A minibinder against a Paenibacillaceae glycosyl hydrolase

The target was a glycosyl hydrolase from Paenibacillaceae, possibly one domain of the full protein.

Target sequence: MQEKAGGMGGVKLATSIEPVYRYMMHSHEEEWGDHPWRDWAMNIHRWDWNPGVAILAAMEYFKVTDRREVLNEIVCWVNQNEPPFHGGSMVINSVAPFAVYPDLFRVTADESYKQTAMKIADWLIERAPRTKESAFEHTVTESEAFREQVWADTVFMAVVFLARSARLFRDEHYAQEAASQLLVHYRLLQDVETNLFFHGYNCSLKSHMSAARWTRANAWMALGTPMIYREIQGLCEVPQEIGTRYREMMQAIRAVQRDDGLWPTVLDRPDYVPETSGSAGIACGIIHGISQGLLDDSFRECALNAAEGVSAQIGADGRVSGVSGGTPVLASVDDYNRVPVFPTLYGQGLVLMLLTTLHDERTRS

Starting binder sequence: MSSEEELAAAEAVKEEVEALIRAIPDDAEEEEFAELLEELLALQREAEEIDSIEFAVLLVTELNYQFWVLEPKRRRARRRRQ

Backbone model:
């Protein structure tokens, strides 16, 4: 284990970063497989949460490596894809790519990123739809298509951005809202029986619907929580309940890790397919959680085992295998195991974030 | 209604919605998708008024899936019209 991490294992992890990045940003449709979702799953050329996870990962990669090419690609992507905010409506999942705007302002000094971040953060505070429990409502289009539904995904897709904006502006009100949203998602979605997260909650029906303890939902919470916590510390009072619930969730997640280091696509179904993107998100979340003092160092072995399992899913061309496709709250737990597997931008992005975070730790020590 | 009868009724609604989505041509106009979307939203509102929470949840989550599968079909139709 130590020989692997410090020797050939460490070289293999470091040499996988560039291929994963390049497949994410530069692969072509011919490489993506023949399936109905190919023009969504790997198509980076649109403003959406899936490319948003990729661009956030690219920014983290730039911050660690200081490679100007990567920054230029992020700037170019934003310039080409940013929607006309003034004439259109926002949906919650479309907030995700804006999470890079605080960093873009810091590295470019371009005031437009800062001005846009304020506009989007103000929209979250003042206009974003909320359920009757005051949680941000899941929205993907302008339609009422997920009425009164709260999804774990929103913590990563929108609340991370709000927290980053709170830090940029040193704004207590943005920080308080980020903390409040994080807490209400824990209260609505964390299963009191297992401490694992359900995918969604319908506030009108007062139901977790299929009540699936979906692995990528838990990844959004595992990674999103320490990312948000980092940004709002010192800007507002952060309820201790968040840290307590986070530790309880992470204990439950660790307890069901497979021998190969991955997690099944539904956490309490050990015979379900192992799922790479959620596994990468959980592992990355552990490292950030330790860094923020939310988890003790004993969790590091879990994250390193997961990194090994994730690395086995990386092809020579940087393609990440074993990624379950886009997944709404489905009608049954069984349906989650039937979601098709293919490359996705969020799969590439979560793996890139994990590899980048581990590389950063190694170079800083 | 028993849980078996509710499950069967939810399956019947699923099959009807799937048939509606299949019937939309590959190059359909935006108006056709908008009309189908309005039908699905109306079904969602009706499901939310059902007395049985278990039955309402089954229908709402089936509609979650149908909203999800409709989007890529809609995007492919836009490309074919170009």
């Amino acid at each position: 284990m130590q020989e692997k991490a410090g020797g050939m294992g460490g070289v293999k992890l470091a040499t996988s970063i560039e291929p994963v990045y390049r497949y994410m940003m530069h692969s072509h449709e011919e490489e993506w497989g023949d399936h109905p979702w190919r023009d969504w799953a790997m198509n980076i050329h649109r403003w959406d949460w899936n490319p948003g996870v990729a661009i956030l990962a690219a920014m983290e990669y730039f911050k660690v490596t200081d490679r100007r090419e990567v920054l230029n690609e992020i700037v170019c992507w934003v310039n080409q894809n940013e929607p006309p905010f003034h004439g259109g409506s926002m949906v919650i999942n479309s907030v995700a790519p804006f999470a890079v705007y605080p960093d873009l302002f810091r590295v470019t000094a371009d005031e437009s990123y800062k001005q846009t971040a304020m506009k989007i953060a103000d929209w979250l505070i003042e206009r974003a739809p909320r359920t009757k429990e005051s949680a941000f409502e899941h929205t993907v289009t302008e339609s009422e298509a997920f009425r009164e539904q709260v999804w774990a995904d929103t913590v990563f897709m929108a609340v991370v951005f709000l927290a980053r904006s709170a830090r940029l502006f040193r704004d207590e009100h943005y920080a308080q809202e980020a903390a409040s949203q994080l807490l209400v998602h824990y209260r609505l979605l964390q299963d009191v029986e297992t401490n694992l997260f359900f995918h969604g909650y319908n506030c009108s029906l007062k139901s977790h619907m299929s009540a699936a303890r979906w692995t990528r939902a838990n990844a959004w919470m595992a990674l999103g929580t320490p990312m948000i916590y980092r940004e709002i510390q010192g800007l507002c009072e952060v309820p201790q309940e968040i840290g307590t619930r986070y530790r309880e969730m992470m204990q439950a997640i660790r307890a069901v890790q497979r021998d190969d280091g991955l997690w099944p696509t539904v956490l309490d179904r050990p015979d379900y397919v192992p799922e790479t993107s959620g596994s990468a998100g959980i592992a990355c979340g552990i490292i950030h959680g330790i860094s923020q003092g939310l988890l003790d160092d004993s969790f590091r072995e879990c994250a390193l085992n997961a990194a090994e399992g994730v690395s086995a899913q990386i092809g020579a061309d940087g393609r990440v295998s074993g990624v379950s496709g886009g997944t709404p709250v489905l009608a049954s737990v069984d349906d989650y195991n039937r979601v098709p597997v293919f490359p996705t931008l969020y799969g590439q992005g979560l793996v890139l974030m994990l590899l980048t975070t581990l590389h950063d730790e190694r170079t800083r020590s | 209604m028993s849980s078996e009868e509710e499950l069967a009724a939810a399956e019947a609604v699923k099959e009807e919605v799937e048939a509606l989505i299949r019937a939309i041509p590959d190059d359909a106009e935006e108006e056709e998708f908008a009309e189908l979307l309005e039908e699905l939203l109306a079904l969602q509102r009706e499901a939310e008024e059902i007395d049985s929470i278990e039955f309402a949840v089954l229908l709402v989550t089936e509609l979650n899936y149908q909203f999800w599968v409709l989007e890529p079909k809609r995007r492919r139709a836009r490309r074919r019209r170009q």

Every structure and binding effect described here was a computed prediction, not a measurement.

The first candidate changed the binder's N to L at position 64, in helix 3. The asparagine had rested against the target's F146 and formed hydrogen bonds with Q149 and the backbone of V329. The edit was predicted to destabilize the complex severely, and the starting design remained the incumbent, the best so far. No reliable binding arrangement emerged. Leucine is similar in size but cannot hydrogen-bond through its side chain, so it probably left the target's polar groups unsatisfied.

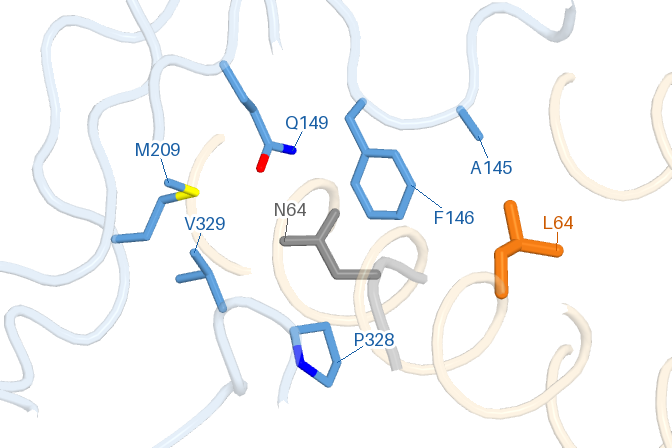
N to L at position 64, overlaid on the earlier pose near A145, F146, Q149, M209, P328 and V329, with the old side chain gray, the new one orange and target residues blue. The close-ups each come from a single predicted structure, whose polar contacts are dashed; the text follows the consensus of the predictions, so the two can differ.

Farther along helix 3, P to G at position 72 removed a proline that lay against the target's W37. This candidate was superior by the score and became the incumbent. Glycine made no lasting contact, but the binder's V57 reached the target's S207 and its T61 reached V329. The binder's Q44 moved its hydrogen bond from the backbone of target E144 to that of A145, while L41 lost touch with E144. Removing proline may have relieved helical strain and let the binder settle differently.

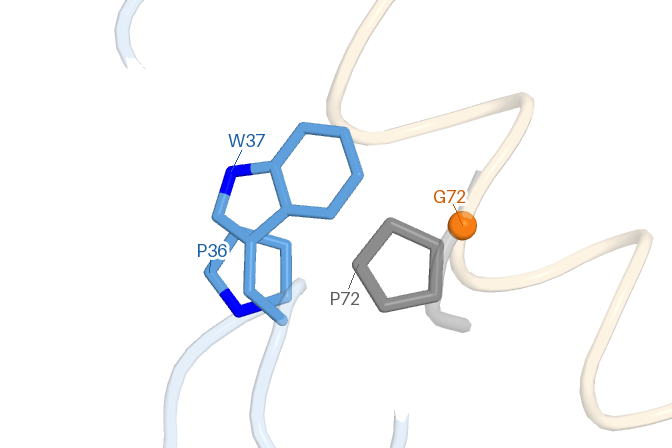
P to G at position 72, with target P36 and W37.

In helix 2, E to S at position 48 replaced a glutamate that formed a salt bridge with the target's R147. Predicted binding was essentially unchanged, and the edit was not kept. Serine only grazed the target's L205. The lost bridge apparently contributed little, as is common when water competes for both charges.

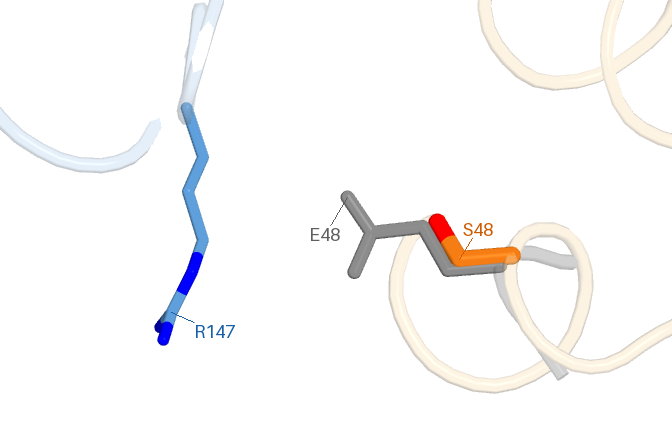
E to S at position 48, with target R147.

The edit I to V at position 50 shortened a loop residue that had no persistent contact with the target. A large predicted loss followed, and the incumbent stood. The candidate could not be placed on the target with confidence. Interface contacts did not explain this, though isoleucine may have supported the binder's own fold.

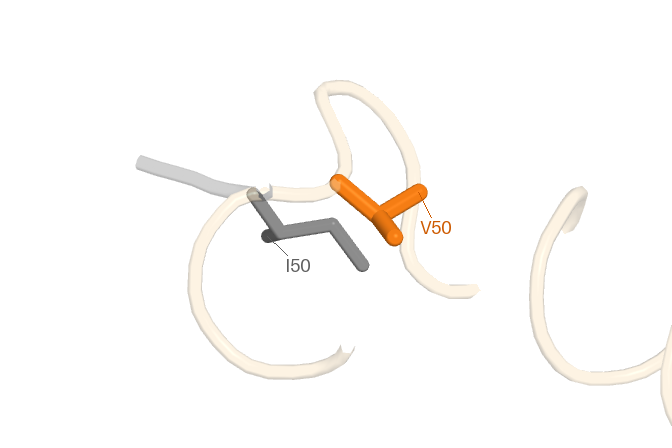
I to V at position 50, overlaid on the earlier pose, with no target residue close enough to draw.

Next came E to R at position 71, where the helix 3 glutamate leaned on the target's T141. The result was far inferior by the score and was discarded. No dependable pose was found. Arginine both lengthened the side chain and reversed its charge, and either change could have disturbed the fit.

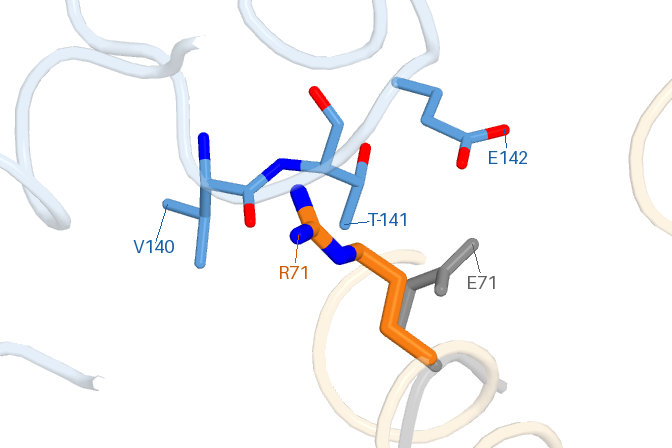
E to R at position 71, overlaid on the earlier pose beside target V140, T141 and E142.

With V to P at position 60, the edit fell on a helix 3 valine that touched the target's L205. It was predicted to weaken binding greatly and was dropped. The placement of the binder became uncertain. Proline lacks the backbone hydrogen that a helix needs for its internal bonding, and it probably distorted the main binding helix.

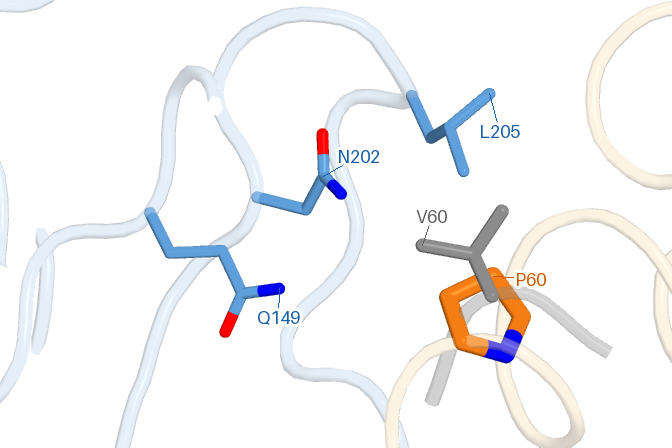
V to P at position 60, overlaid on the earlier pose near target Q149, N202 and L205.

One helical turn earlier, V to Y at position 57 replaced a valine nestled among the target's L205, S207 and M209. The model predicted a strongly destabilized complex, so valine stayed. There was no trustworthy pose from which to read new contacts. A space that accommodated a small branched side chain was probably too tight for an aromatic ring.

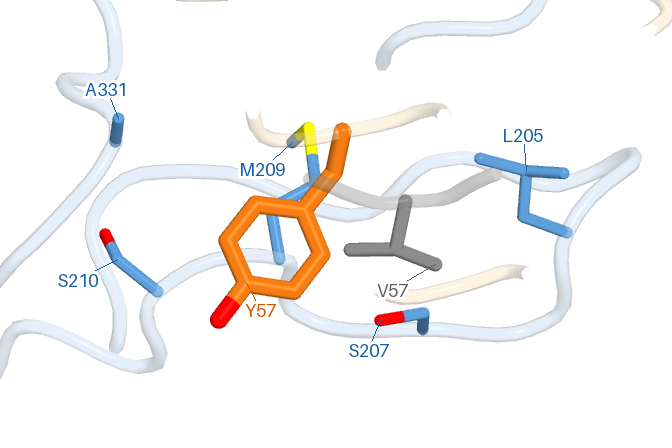
V to Y at position 57, with target L205, S207, M209, S210 and A331.

Another candidate made the edit V to L at position 60, again at the contact with the target's L205. It was inferior by the score and was set aside. Leucine still touched L205, but the binder's V57 lost the target's S207. The binder's Q44 exchanged its hydrogen bond to the backbone of target A145 for bonds to the backbones of E144 and F146, and also touched R147. The longer side chain seemed to nudge the binder into a less favorable seat, despite these added contacts.

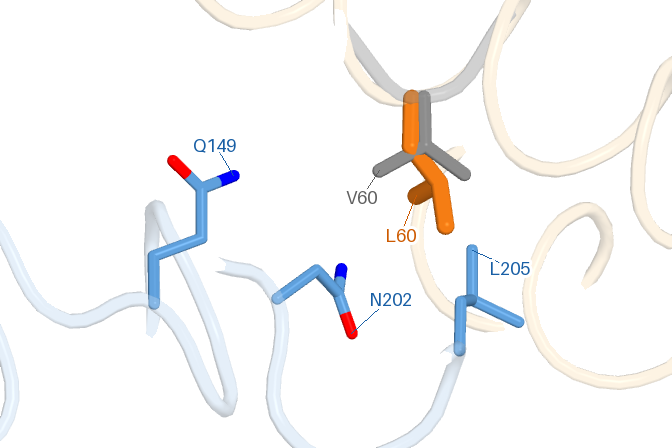
V to L at position 60, with target Q149, N202 and L205.

The edit L to V at position 58 trimmed a helix 3 leucine that only brushed the target's A331. There was no appreciable predicted gain or loss, and the incumbent was retained. Valine made no regular contact with the target. Elsewhere, the binder's W68 gained contact with target H35 and a backbone hydrogen bond to W37, and its R75 also met W37. Position 58 appeared peripheral to the interface.

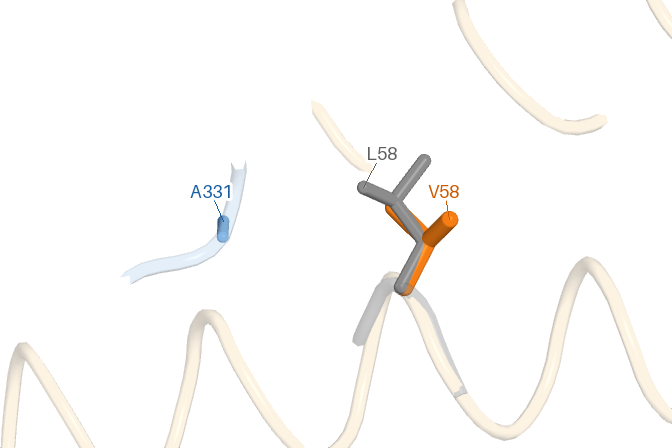
L to V at position 58, with target A331.

Back in helix 2, Q to D at position 44 replaced the glutamine that hydrogen-bonded to the backbone of the target's A145. Binding was predicted to be much weaker, and the edit was rejected. The pose shifted, and aspartate held no stable contact. It is shorter than glutamine and cannot donate a hydrogen bond, and its charge may have been unwelcome near the target's E144.

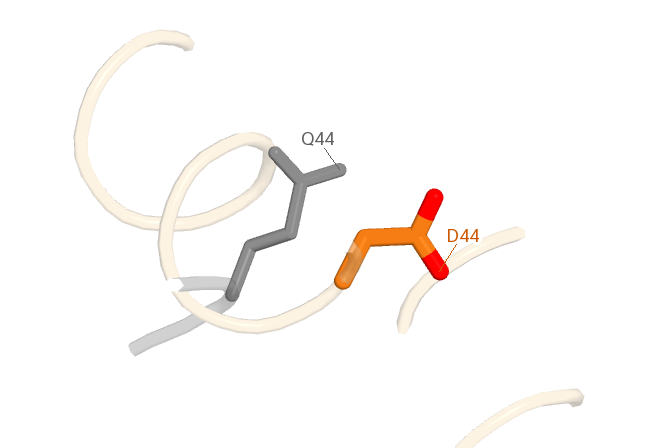
Q to D at position 44, with the old binder overlaid on the new pose and no target residue close enough to draw.

The edit T to V at position 61 exchanged a hydroxyl for a methyl group in helix 3, where threonine fitted against the target's M209, V329, L330 and A331. This brought a large predicted loss and was not carried forward. Valine kept only M209 and A331. The binder's V57 lost target S207 and its E71 lost T141, although L41 regained E144. The two side chains are nearly alike in shape, so the hydroxyl probably mattered, even though no hydrogen bond from it to the target was seen.

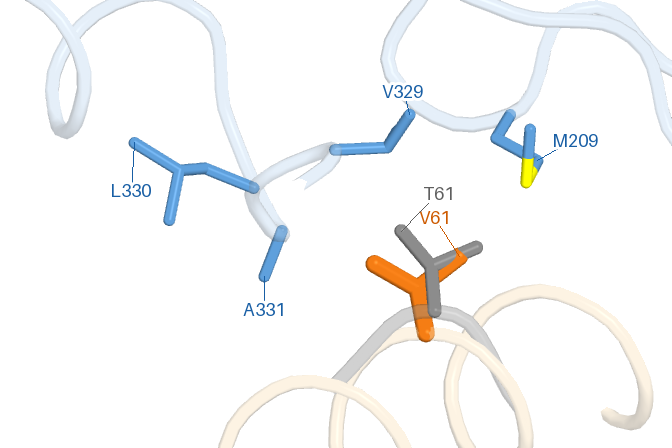
T to V at position 61, with target M209, V329, L330 and A331.

Near the start of helix 3, A to N at position 56 enlarged an alanine that had sat against the target's L205. By the score, the candidate was far inferior to the incumbent, which stayed. Asparagine still touched L205, so the contacts offered little explanation. A polar amide may have been poorly suited to that hydrophobic neighbor, and asparagine also favors helices less than alanine does.

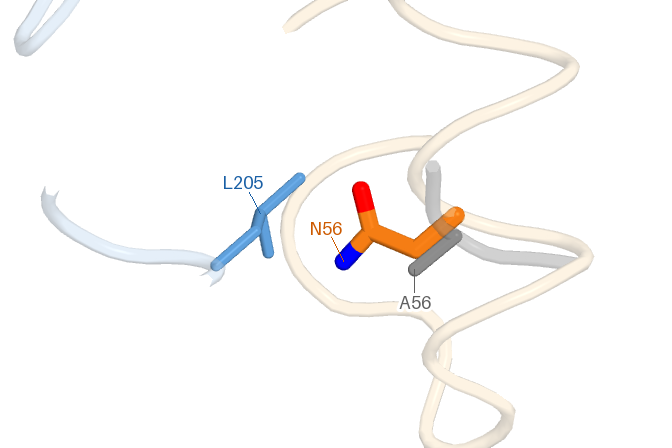
A to N at position 56, with target L205.

The glutamate paired with the target's R147 was edited again, this time E to P at position 48. The edit was predicted to destabilize the complex heavily and was abandoned. No convincing pose remained. Since serine had given up the same salt bridge without evident cost, the likelier cause was proline's disruption of helix 2.

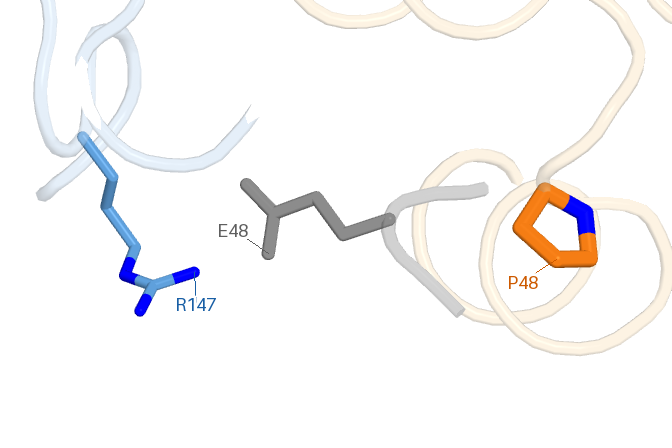
E to P at position 48, overlaid on the earlier pose with target R147.

The edit E to Y at position 71 put an aromatic ring where glutamate had touched the target's T141. Predicted binding weakened sharply, leaving the incumbent in place. As with arginine, the binder's position could not be confidently modelled. Both replacements were bulkier than glutamate and both removed its negative charge, so the two effects could not be separated.

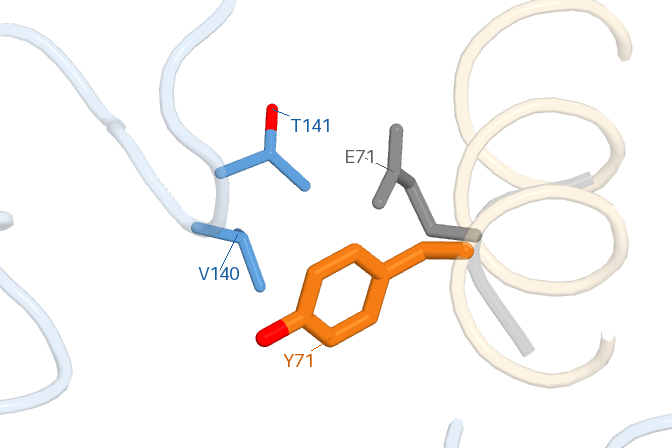
E to Y at position 71, overlaid on the earlier pose with target V140 and T141.

In the loop before helix 3, D to E at position 51 lengthened an acidic residue that had no sustained contact with the target. This edit was predicted to strengthen binding, and the candidate became the incumbent. Glutamate likewise stayed clear of the target, so its contacts did not account for the gain. An effect on the loop's conformation was one possibility.

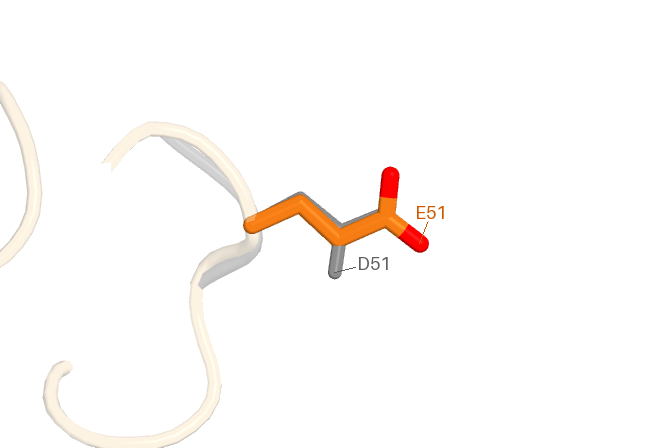
D to E at position 51, with no target residue close enough to draw.

The best design overall carried P to G at position 72 and D to E at position 51. It was far superior to the starting design by the score, and its interface was predicted with confidence.

Final binder sequence: MSSEEELAAAEAVKEEVEALIRAIPDDAEEEEFAELLEELLALQREAEEIESIEFAVLLVTELNYQFWVLEGKRRRARRRRQ

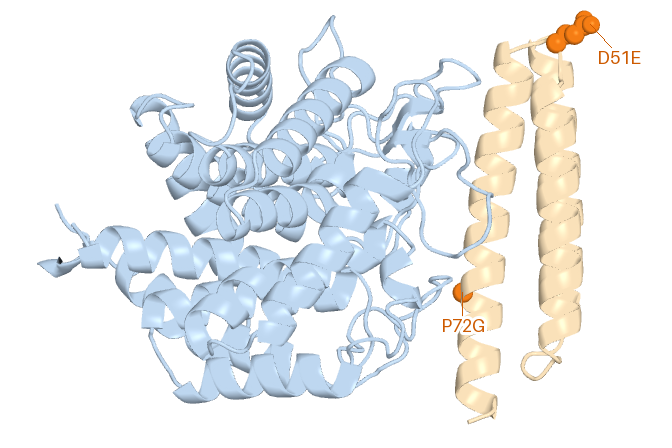
The whole final complex, with the target pale blue, the binder pale orange and side chains that differ from the start as orange spheres.

The predictions favored a binder that laid helix 3 across a surface made mostly of target loops, supported by helix 2. The binder's N64 and Q44 supplied amides that hydrogen-bonded to the backbone of target A145, with N64 also bonding to Q149. Compact nonpolar residues suited the patch around target L205 and M209, namely alanine at binder position 56 and valines at 57 and 60. Threonine was preferred at 61, against target V329, L330 and A331, and glutamate at 71, against T141.

Other contacts appeared in the final model but were never tested by an edit. The binder's Y65 met target L330, F67 met S143 and A145, and W68 lay against H35, P36, W37, G326 and P328. Binder arginines 45, 75, 79 and 80 paired with target E144, D39, E29 and E31, respectively.

The predictions disfavored proline at the helical positions examined, added bulk at 56, 57, 60 and 71, aspartate at 44, and the loss of polar groups at 61 and 64. Serine at 48 and valine at 58 were tolerated. Even without steady target contacts, the binder's loop mattered to predicted binding, which favored isoleucine at 50 and glutamate at 51.